# Side-chain swaps in a minibinder against a bacterial HTH hxlR-type domain-containing protein

Target sequence: MSDPRLAEPKFPKIACVEDVEDAISILEGRWKMLIVAHLYGEPVLRFSELRRAIPQVSQKMLIQQLRGLEDDGVVMRTIYPQVPPKVEYQLTELGRGLGPVFLALLDWAQLRRASLGEGDVAEDESPGLQN

Starting binder sequence: SSEEAEAAAEELEEMEGEVEEDDNIDEMLETLRELAGQVYERMGVDIPAEEAAEHVAEVAERDHFEKMDEFIGTVDMAKVLLAQQ

The predicted pose of the binder on its target:
Amino acid sequence: MSDPRLAEPKFPKIACVEDVEDAISILEGRWKMLIVAHLYGEPVLRFSELRRAIPQVSQKMLIQQLRGLEDDGVVMRTIYPQVPPKVEYQLTELGRGLGPVFLALLDWAQLRRASLGEGDVAEDESPGLQN
Amino acid sequence: SSEEAEAAAEELEEMEGEVEEDDNIDEMLETLRELAGQVYERMGVDIPAEEAAEHVAEVAERDHFEKMDEFIGTVDMAKVLLAQQ
């Protein structure tokens, strides 16, 4: 008799639930997930490249979202002291760890669509995290 | 001095936040022209005044996104240099 749950998930304590809430809040809002997705698909991007990839975001919002992701340790900013100065963005190792999280969310979203009878949704959805 | 550096940093942050609302590239170019001289001087780059003006003109001829990249980079570098004082 096999035990498919040899390593039972830890029973969440209140503090563990708060950690999940904190993780979710790091990605709160549409723009942060889009930013992470684009940086996951490209090793390094400049501000303008992100701006072109997400044309619906304002400059102010993009700056704020990038700062928040940097403060949370998800995005790394590199400033090159050259003429003119250059700034590049990339995911940190912690930020790249969000890839499996995004994939799990996509899997769940597909499961949900199937359960709701929305099976004719076009499969040309191409999230930026497709490997 | 230190007080002047802090005032400059606050002005830079205020300018950065305001430029997003209007997307006014011409105002950004004028701001960039003023910042570029300060940043290059702080970086220890000795650029003749004529060459510096030529560089700003080249930025003005670039598309909107390229101008934004230089603006963001210049502001960020200025903040780093000010923090090192």

Every structure and outcome here is a model's prediction, not an experimental result.

## Step 1: p.Gly17Phe and p.Phe65Asp

Suppose p.Gly17Phe and p.Phe65Asp enter the starting binder. What happens to its binding? It is predicted to improve greatly.

In binder helix 1, Gly17 only grazes target Lys60, whereas Phe17 rests against target Ile63 and Gln64. In helix 4, Asp65 keeps the old ring's contacts with target Ser48 and Arg51, loses Arg52 and forms a salt bridge with Arg51. Added nonpolar surface and charge pairing may both contribute. This design becomes the parent sequence, the best so far, on which new swaps are made.

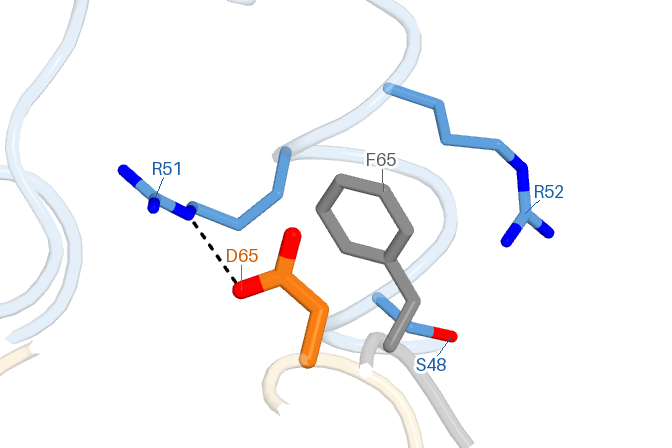
Binder swap p.Phe65Asp, with the old side chain gray, the new one orange, and target Ser48, Arg51 and Arg52 blue. Dashes in these pictures mark polar contacts in a single prediction; the discussion ignores those that don't recur across predictions.

## Step 2: p.Gly73Ala and p.Met77Leu

If we make p.Gly73Ala and p.Met77Leu, do we lose affinity? Yes, predicted affinity falls, so the parent sequence stands.

In helix 4, binder Gly73 skims target Pro85 and Val87, while Ala73 presses on these and Lys86. Leu77, like the methionine, meets target Ile79, Pro81 and Pro85. Elsewhere, the binder loses hydrogen bonds to target Gln59, so the pair may shift how it sits.

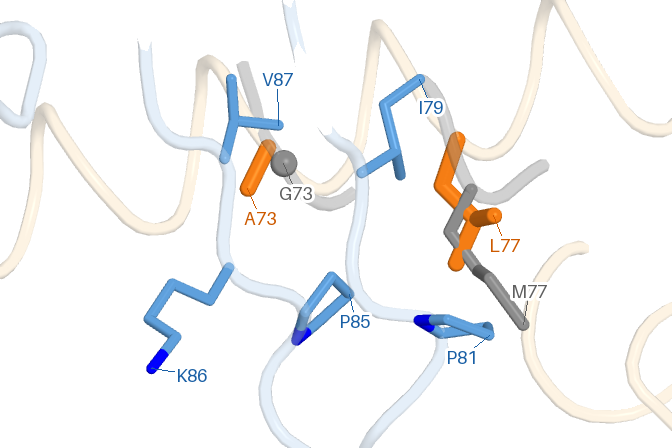
Binder swaps p.Met77Leu and p.Gly73Ala with target Ile79, Pro81, Pro85, Lys86 and Val87.

## Step 3: p.Glu13Asp and p.Thr74Val

Would you expect p.Glu13Asp and p.Thr74Val to help this binder engage the target? Yes, they are predicted to help, and both join the parent sequence.

Binder Glu13, in helix 1, has no lasting partner, but Asp13 forms a salt bridge with target Arg67. In helix 4, Val74 settles against target Pro85, which threonine only brushes. Replacing a hydroxyl with a methyl plausibly suits that nonpolar ring, though either swap could supply the gain.

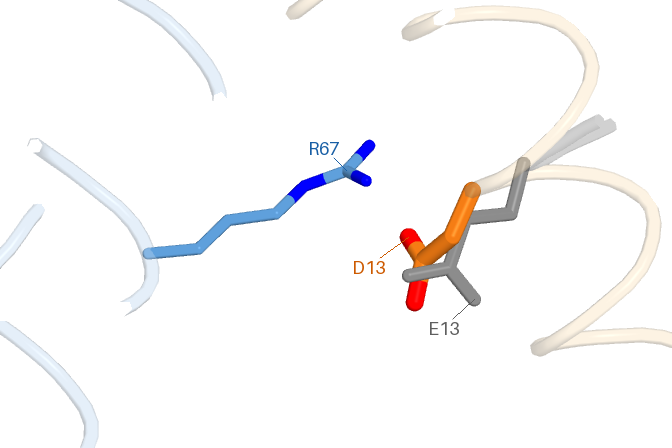
Binder swap p.Glu13Asp with target Arg67.

## Step 4: p.Tyr40Met and p.Glu66Ala

Should the variant with p.Tyr40Met and p.Glu66Ala be considered a downgrade from the parent sequence? Yes, a large predicted downgrade, and it is set aside.

In binder helix 2, Met40 still meets target Pro81 and Gln82, but lacks tyrosine's contact with Val83 and its hydrogen bond to the Gln82 backbone. In helix 4, Ala66 gives up glutamate's salt bridge with target Arg52. Either loss could matter.

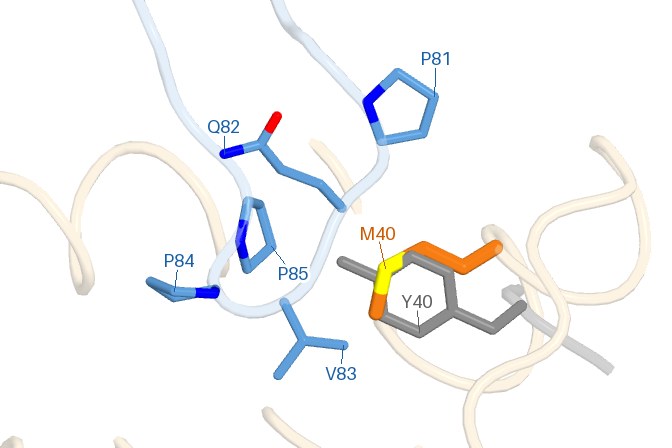
Binder swap p.Tyr40Met with target Pro81 through Pro85.

## Step 5: p.Asp65Gly

Does binding survive p.Asp65Gly intact? No, modelled binding weakens sharply, and Asp65 stays.

Binder Asp65 lies against target Ser48 and pairs with Arg51, while glycine retains only a faint touch on Ser48. This lone swap shows that the position matters, probably through its charge pairing, though glycine may also loosen the helix.

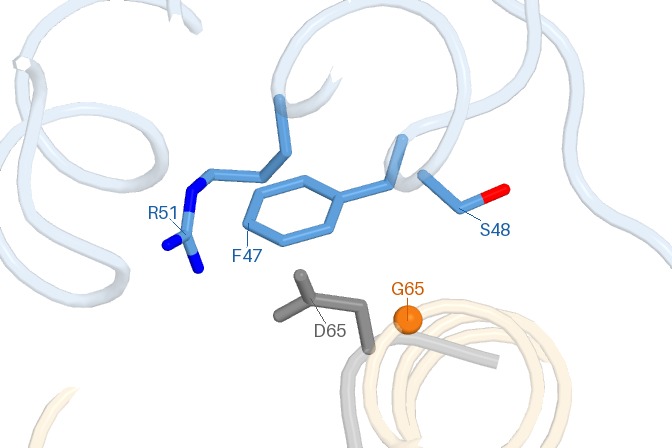
Binder swap p.Asp65Gly with target Phe47, Ser48 and Arg51.

## Step 6: p.Asp69Thr and p.Glu70Tyr

Suppose we introduce p.Asp69Thr and p.Glu70Tyr. What happens to binding? It is expected to weaken greatly, so neither is kept.

Binder Asp69, in helix 4, forms a salt bridge with target Arg46 and hydrogen bonds with the Ser48 side chain and the backbone of Phe47 and Ser48. Threonine retains only the Ser48 backbone bond. Binder Tyr70 leans on target Pro84 as glutamate does. The missing carboxylate at 69 is the likelier cause, although it is not tested alone.

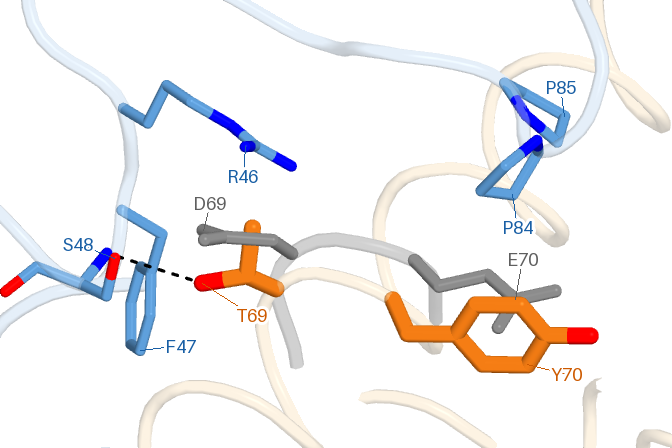
Binder swaps p.Asp69Thr and p.Glu70Tyr with target Arg46, Phe47, Ser48, Pro84 and Pro85.

## Step 7: p.Phe17Ser and p.Asp65Ser

If we make p.Phe17Ser and p.Asp65Ser, do we lose affinity? Yes, computed affinity drops steeply, and the parent sequence is unchanged.

Binder Phe17 now spreads across target Lys60, Ile63, Gln64 and Arg67, and little Ser17 holds none of them. Binder Ser65 stays against target Ser48 and Arg51 but has no charge for a salt bridge. Both features gained in step 1 disappear together, leaving their shares unknown.

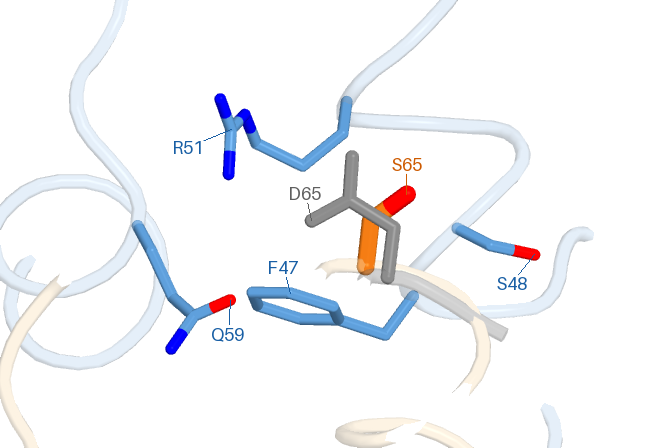
Binder swap p.Asp65Ser with target Phe47, Ser48, Arg51 and Gln59.

## Step 8: p.Val19Phe

Would you expect p.Val19Phe to help engagement? Yes, predicted binding improves, and Phe19 is carried forward.

This binder loop residue bonds through its backbone to target Gln59 with either side chain, so its own contacts do not explain the gain. The effect may be indirect: binder Glu16 gains a salt bridge with target Arg77, and binder Tyr40 moves from target Pro81 and Gln82 toward Pro85.

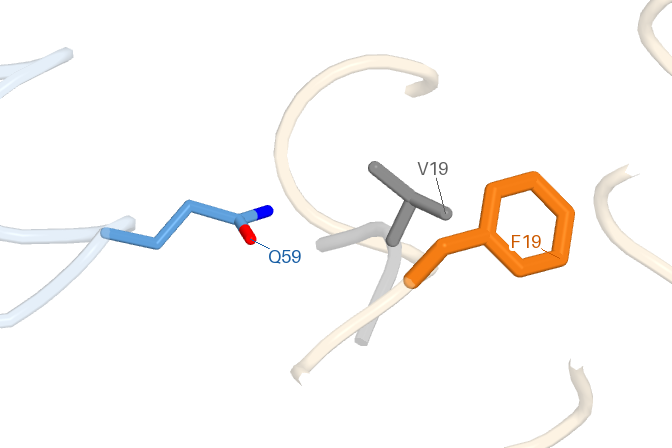
Binder swap p.Val19Phe with target Gln59.

## Step 9: p.Glu16Leu and p.Arg62Met

Is the variant with p.Glu16Leu and p.Arg62Met a downgrade? No, it is a predicted upgrade and becomes the parent sequence.

In binder helix 1, Leu16 trades glutamate's salt bridges with target Arg67 and Arg77 for nonpolar contact with Ile63 and a backbone hydrogen bond to Gln59. Binder loop position 62 has no stable target contact before or after, but removing a positive charge might suit this arginine-rich surface. The gain belongs to the pair.

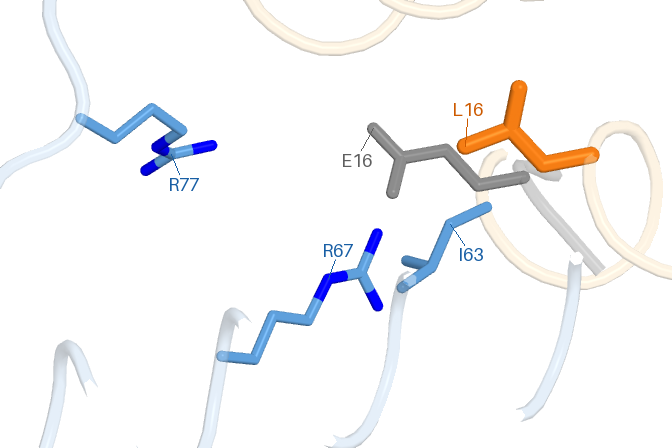
Binder swap p.Glu16Leu with target Ile63, Arg67 and Arg77.

## Step 10: p.Tyr40Leu

Does binding survive p.Tyr40Leu intact? Yes, predicted binding is about the same, and the parent sequence keeps tyrosine.

Binder Tyr40 lies on target Val83 and Pro85, whereas leucine finds Pro81 and Gln82 in the same loop. An aromatic ring therefore seems dispensable here.

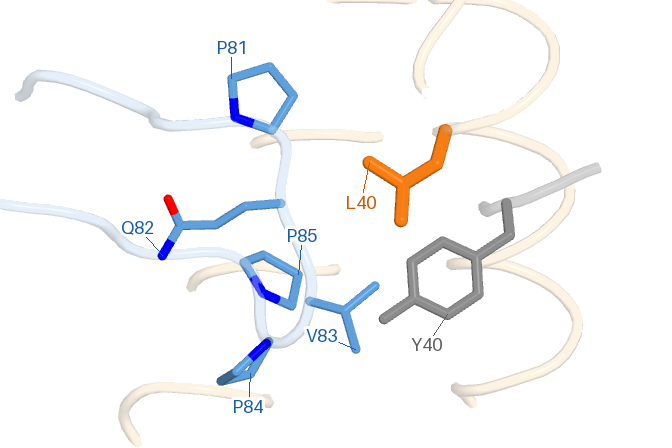
Binder swap p.Tyr40Leu with target Pro81 through Pro85.

## Step 11: p.Phe19Tyr and p.Gly73Phe

Suppose the binder takes on p.Phe19Tyr and p.Gly73Phe. How does binding respond? It is predicted to become much weaker, and both are dropped.

Binder Tyr19 preserves the backbone bond to target Gln59. Phe73 replaces glycine's light touch with a ring against target Ile79, Pro81, Pro85 and Val87, while binder Leu16 and Val45 lose their respective holds on target Gln59 and Val83. Bulk at 73 may wedge the partners out of position, though the new hydroxyl at 19 could also contribute.

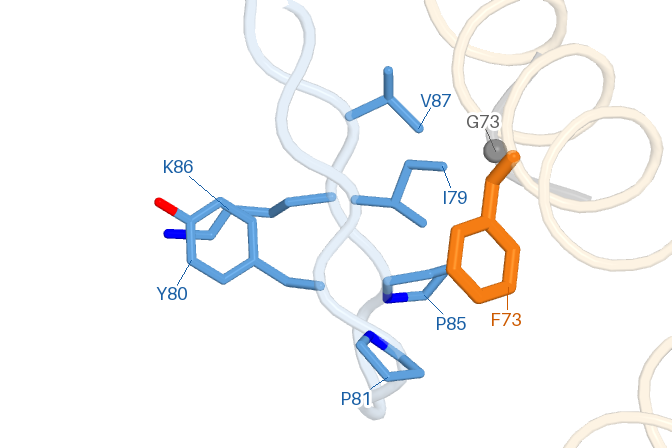
Binder swap p.Gly73Phe with target Ile79 through Pro81 and Pro85 through Val87.

## Step 12: p.Asp13Leu and p.Ile72Ser

If we make p.Asp13Leu and p.Ile72Ser, does affinity suffer? Yes, modelled affinity falls a long way, so neither is adopted.

Binder Leu13 cannot reproduce aspartate's salt bridge with target Arg67. In helix 4, Ile72 nestles against target Phe47 and Val87, while serine hardly reaches Val87. A small polar residue probably covers this hydrophobic patch poorly, but the lost charge may count too.

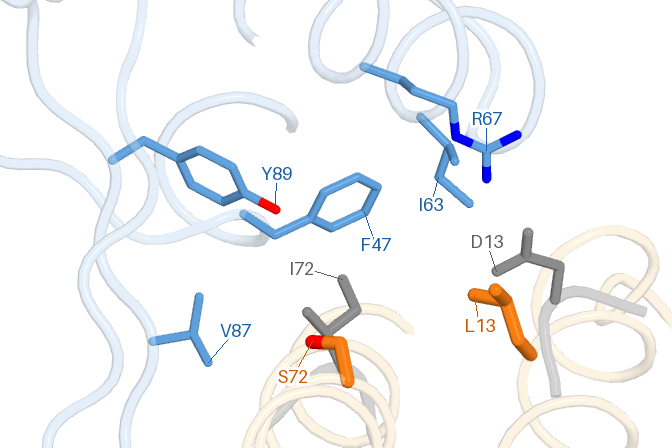
Binder swaps p.Ile72Ser and p.Asp13Leu with target Phe47, Ile63, Arg67, Val87 and Tyr89.

## Step 13: p.Tyr40Ile and p.Val74Met

Would you expect p.Tyr40Ile and p.Val74Met to help? No, they are predicted to hinder engagement severely, and the parent sequence stands.

Binder Ile40 loses tyrosine's contacts with target Val83 and Pro85 and, unlike leucine, finds no replacement. Binder Met74 only skims target Pro85, where valine sits snugly. Both newcomers are hydrophobic, which suggests that shape matters along this target loop, at one position or both.

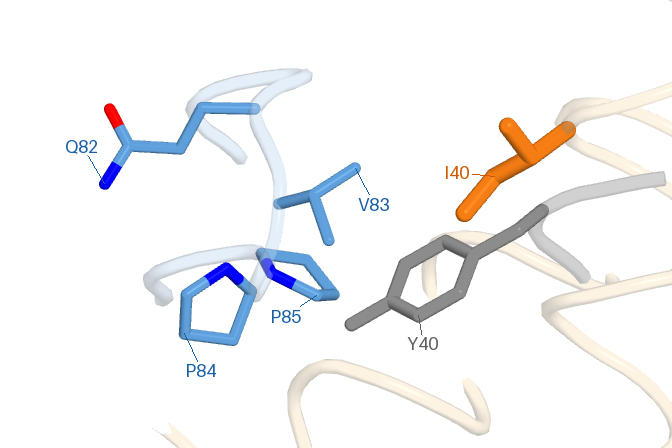
Binder swap p.Tyr40Ile with target Gln82 through Pro85.

## Step 14: p.Leu16Val

Should p.Leu16Val count as a downgrade? No, the prediction is essentially a lateral move, and Leu16 remains.

Binder Leu16 contacts target Ile63 and bonds to Gln59, while the shorter valine just brushes these and Arg67. Binder Asp13 and Phe17 gain contact with target Arg67 and Gln64, respectively, perhaps compensating. Leucine's particular fit thus seems inessential to the gain in step 9.

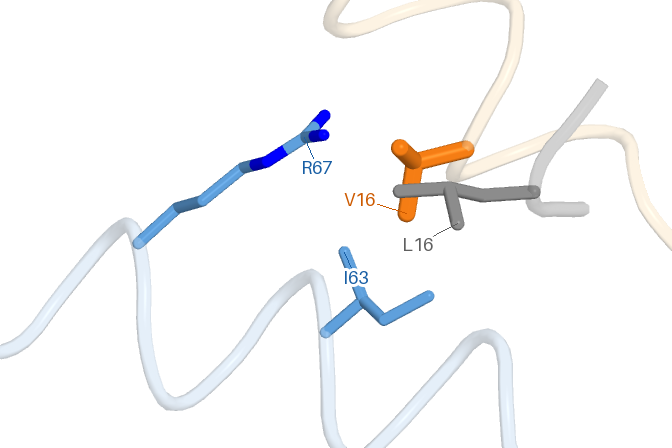
Binder swap p.Leu16Val with target Ile63 and Arg67.

## Step 15: p.Asp13Glu and p.Gly73Ser

Does binding survive p.Asp13Glu and p.Gly73Ser intact? Yes, computed binding is about level, and the parent sequence is retained.

Binder Glu13 now pairs with target Arg67 as aspartate does, so either acid appears workable in this setting. Binder Ser73 sits against target Pro85, Lys86 and Val87 and hydrogen bonds to Arg46 and the Val87 backbone. Those bonds, absent with glycine or alanine, may offset a cost of filling this space.

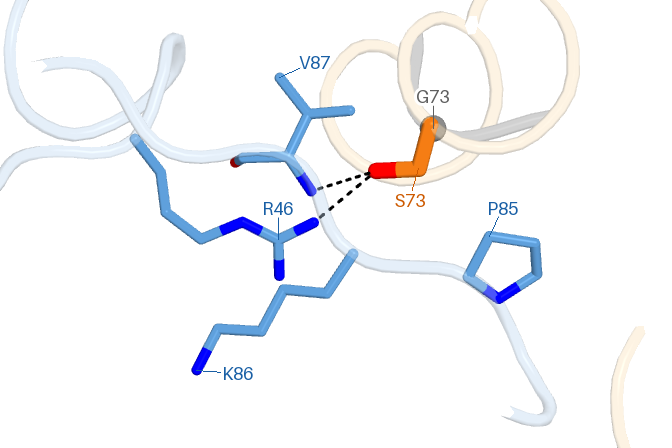
Binder swap p.Gly73Ser with target Arg46, Pro85, Lys86 and Val87.

## Step 16: p.Ile47Trp and p.Asp76Glu

Suppose p.Ile47Trp and p.Asp76Glu are introduced. What happens to binding? Little change is predicted, and neither is carried forward.

In a binder loop, Trp47 loses isoleucine's contact with target Val83. In helix 4, the longer Glu76 keeps aspartate's contacts with target Arg77, Ile79 and Val87 and adds a salt bridge with Arg67. The effects may cancel, or each may be small.

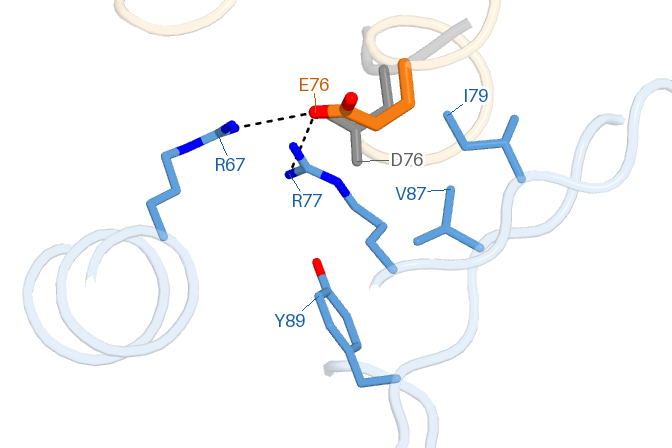
Binder swap p.Asp76Glu with target Arg67, Arg77, Ile79, Val87 and Tyr89.

## Step 17: p.Ile72Trp

If we make p.Ile72Trp, do we lose affinity? Yes, predicted affinity falls sharply, and Ile72 stays.

Binder Trp72 meets target Ile63 instead of isoleucine's partners, Phe47 and Val87, and binder Val74 comes off target Pro85. The large ring probably cannot fit where isoleucine does. Together with the serine in step 12, this points to a medium-sized hydrophobic side chain.

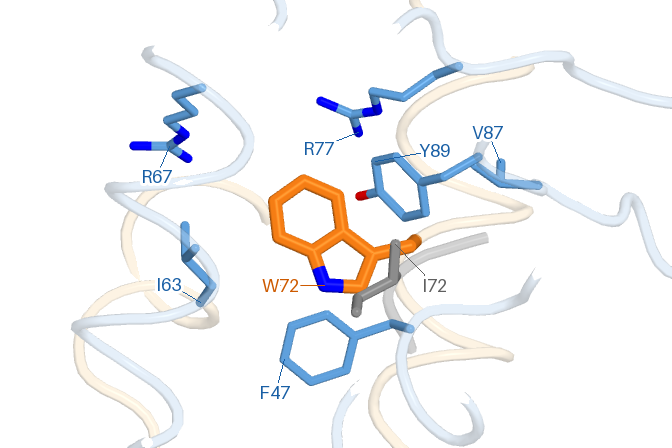
Binder swap p.Ile72Trp with target Phe47, Ile63, Arg67, Arg77, Val87 and Tyr89.

## The resulting design

The best design comes from step 9 and is predicted to bind far better than the start, with a confidently modelled interface. It carries p.Glu13Asp, p.Glu16Leu, p.Gly17Phe, p.Val19Phe, p.Arg62Met, p.Phe65Asp and p.Thr74Val.

Final binder sequence: SSEEAEAAAEELDEMLFEFEEDDNIDEMLETLRELAGQVYERMGVDIPAEEAAEHVAEVAEMDHDEKMDEFIGVVDMAKVLLAQQ

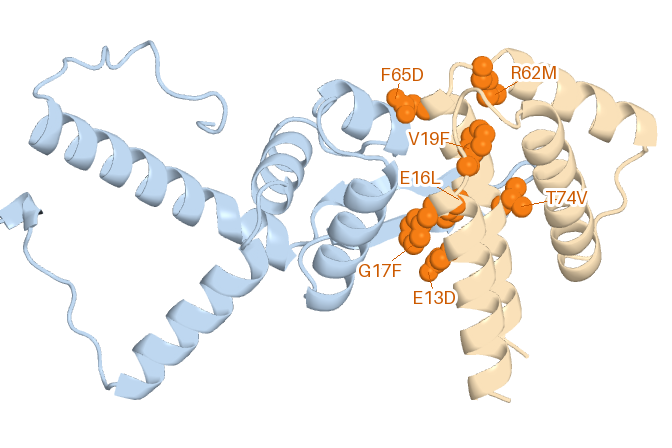
The final complex, with the target pale blue, the binder pale orange and side chains that differ from the start as orange spheres.

## What this target wants

The predictions favor binder acids facing target arginines: Asp65 at Arg51, Asp69 at Arg46 and the neighboring backbone, Asp or Glu at 13 for Arg67, and either acid at 76 for Arg77. Of these, only position 65 is tested alone.

They also favor well-fitted nonpolar contacts: binder Ile72 on target Phe47 and Val87, Phe17 on target Lys60 and Ile63, Val74 on target Pro85, and Tyr or Leu at 40 along the target's proline-rich loop. Binder position 16 accepts Leu or Val, and Phe beats Val at 19 for unclear reasons. Binder His64 and Met68 contact target Gln59 but are never varied.

The predictions argue against glycine at binder position 65 and tryptophan at 72. Paired swaps also caution against serine at 17 or 72, losing the acid at 69, and nonpolar additions at 73, where glycine or serine appears to fit.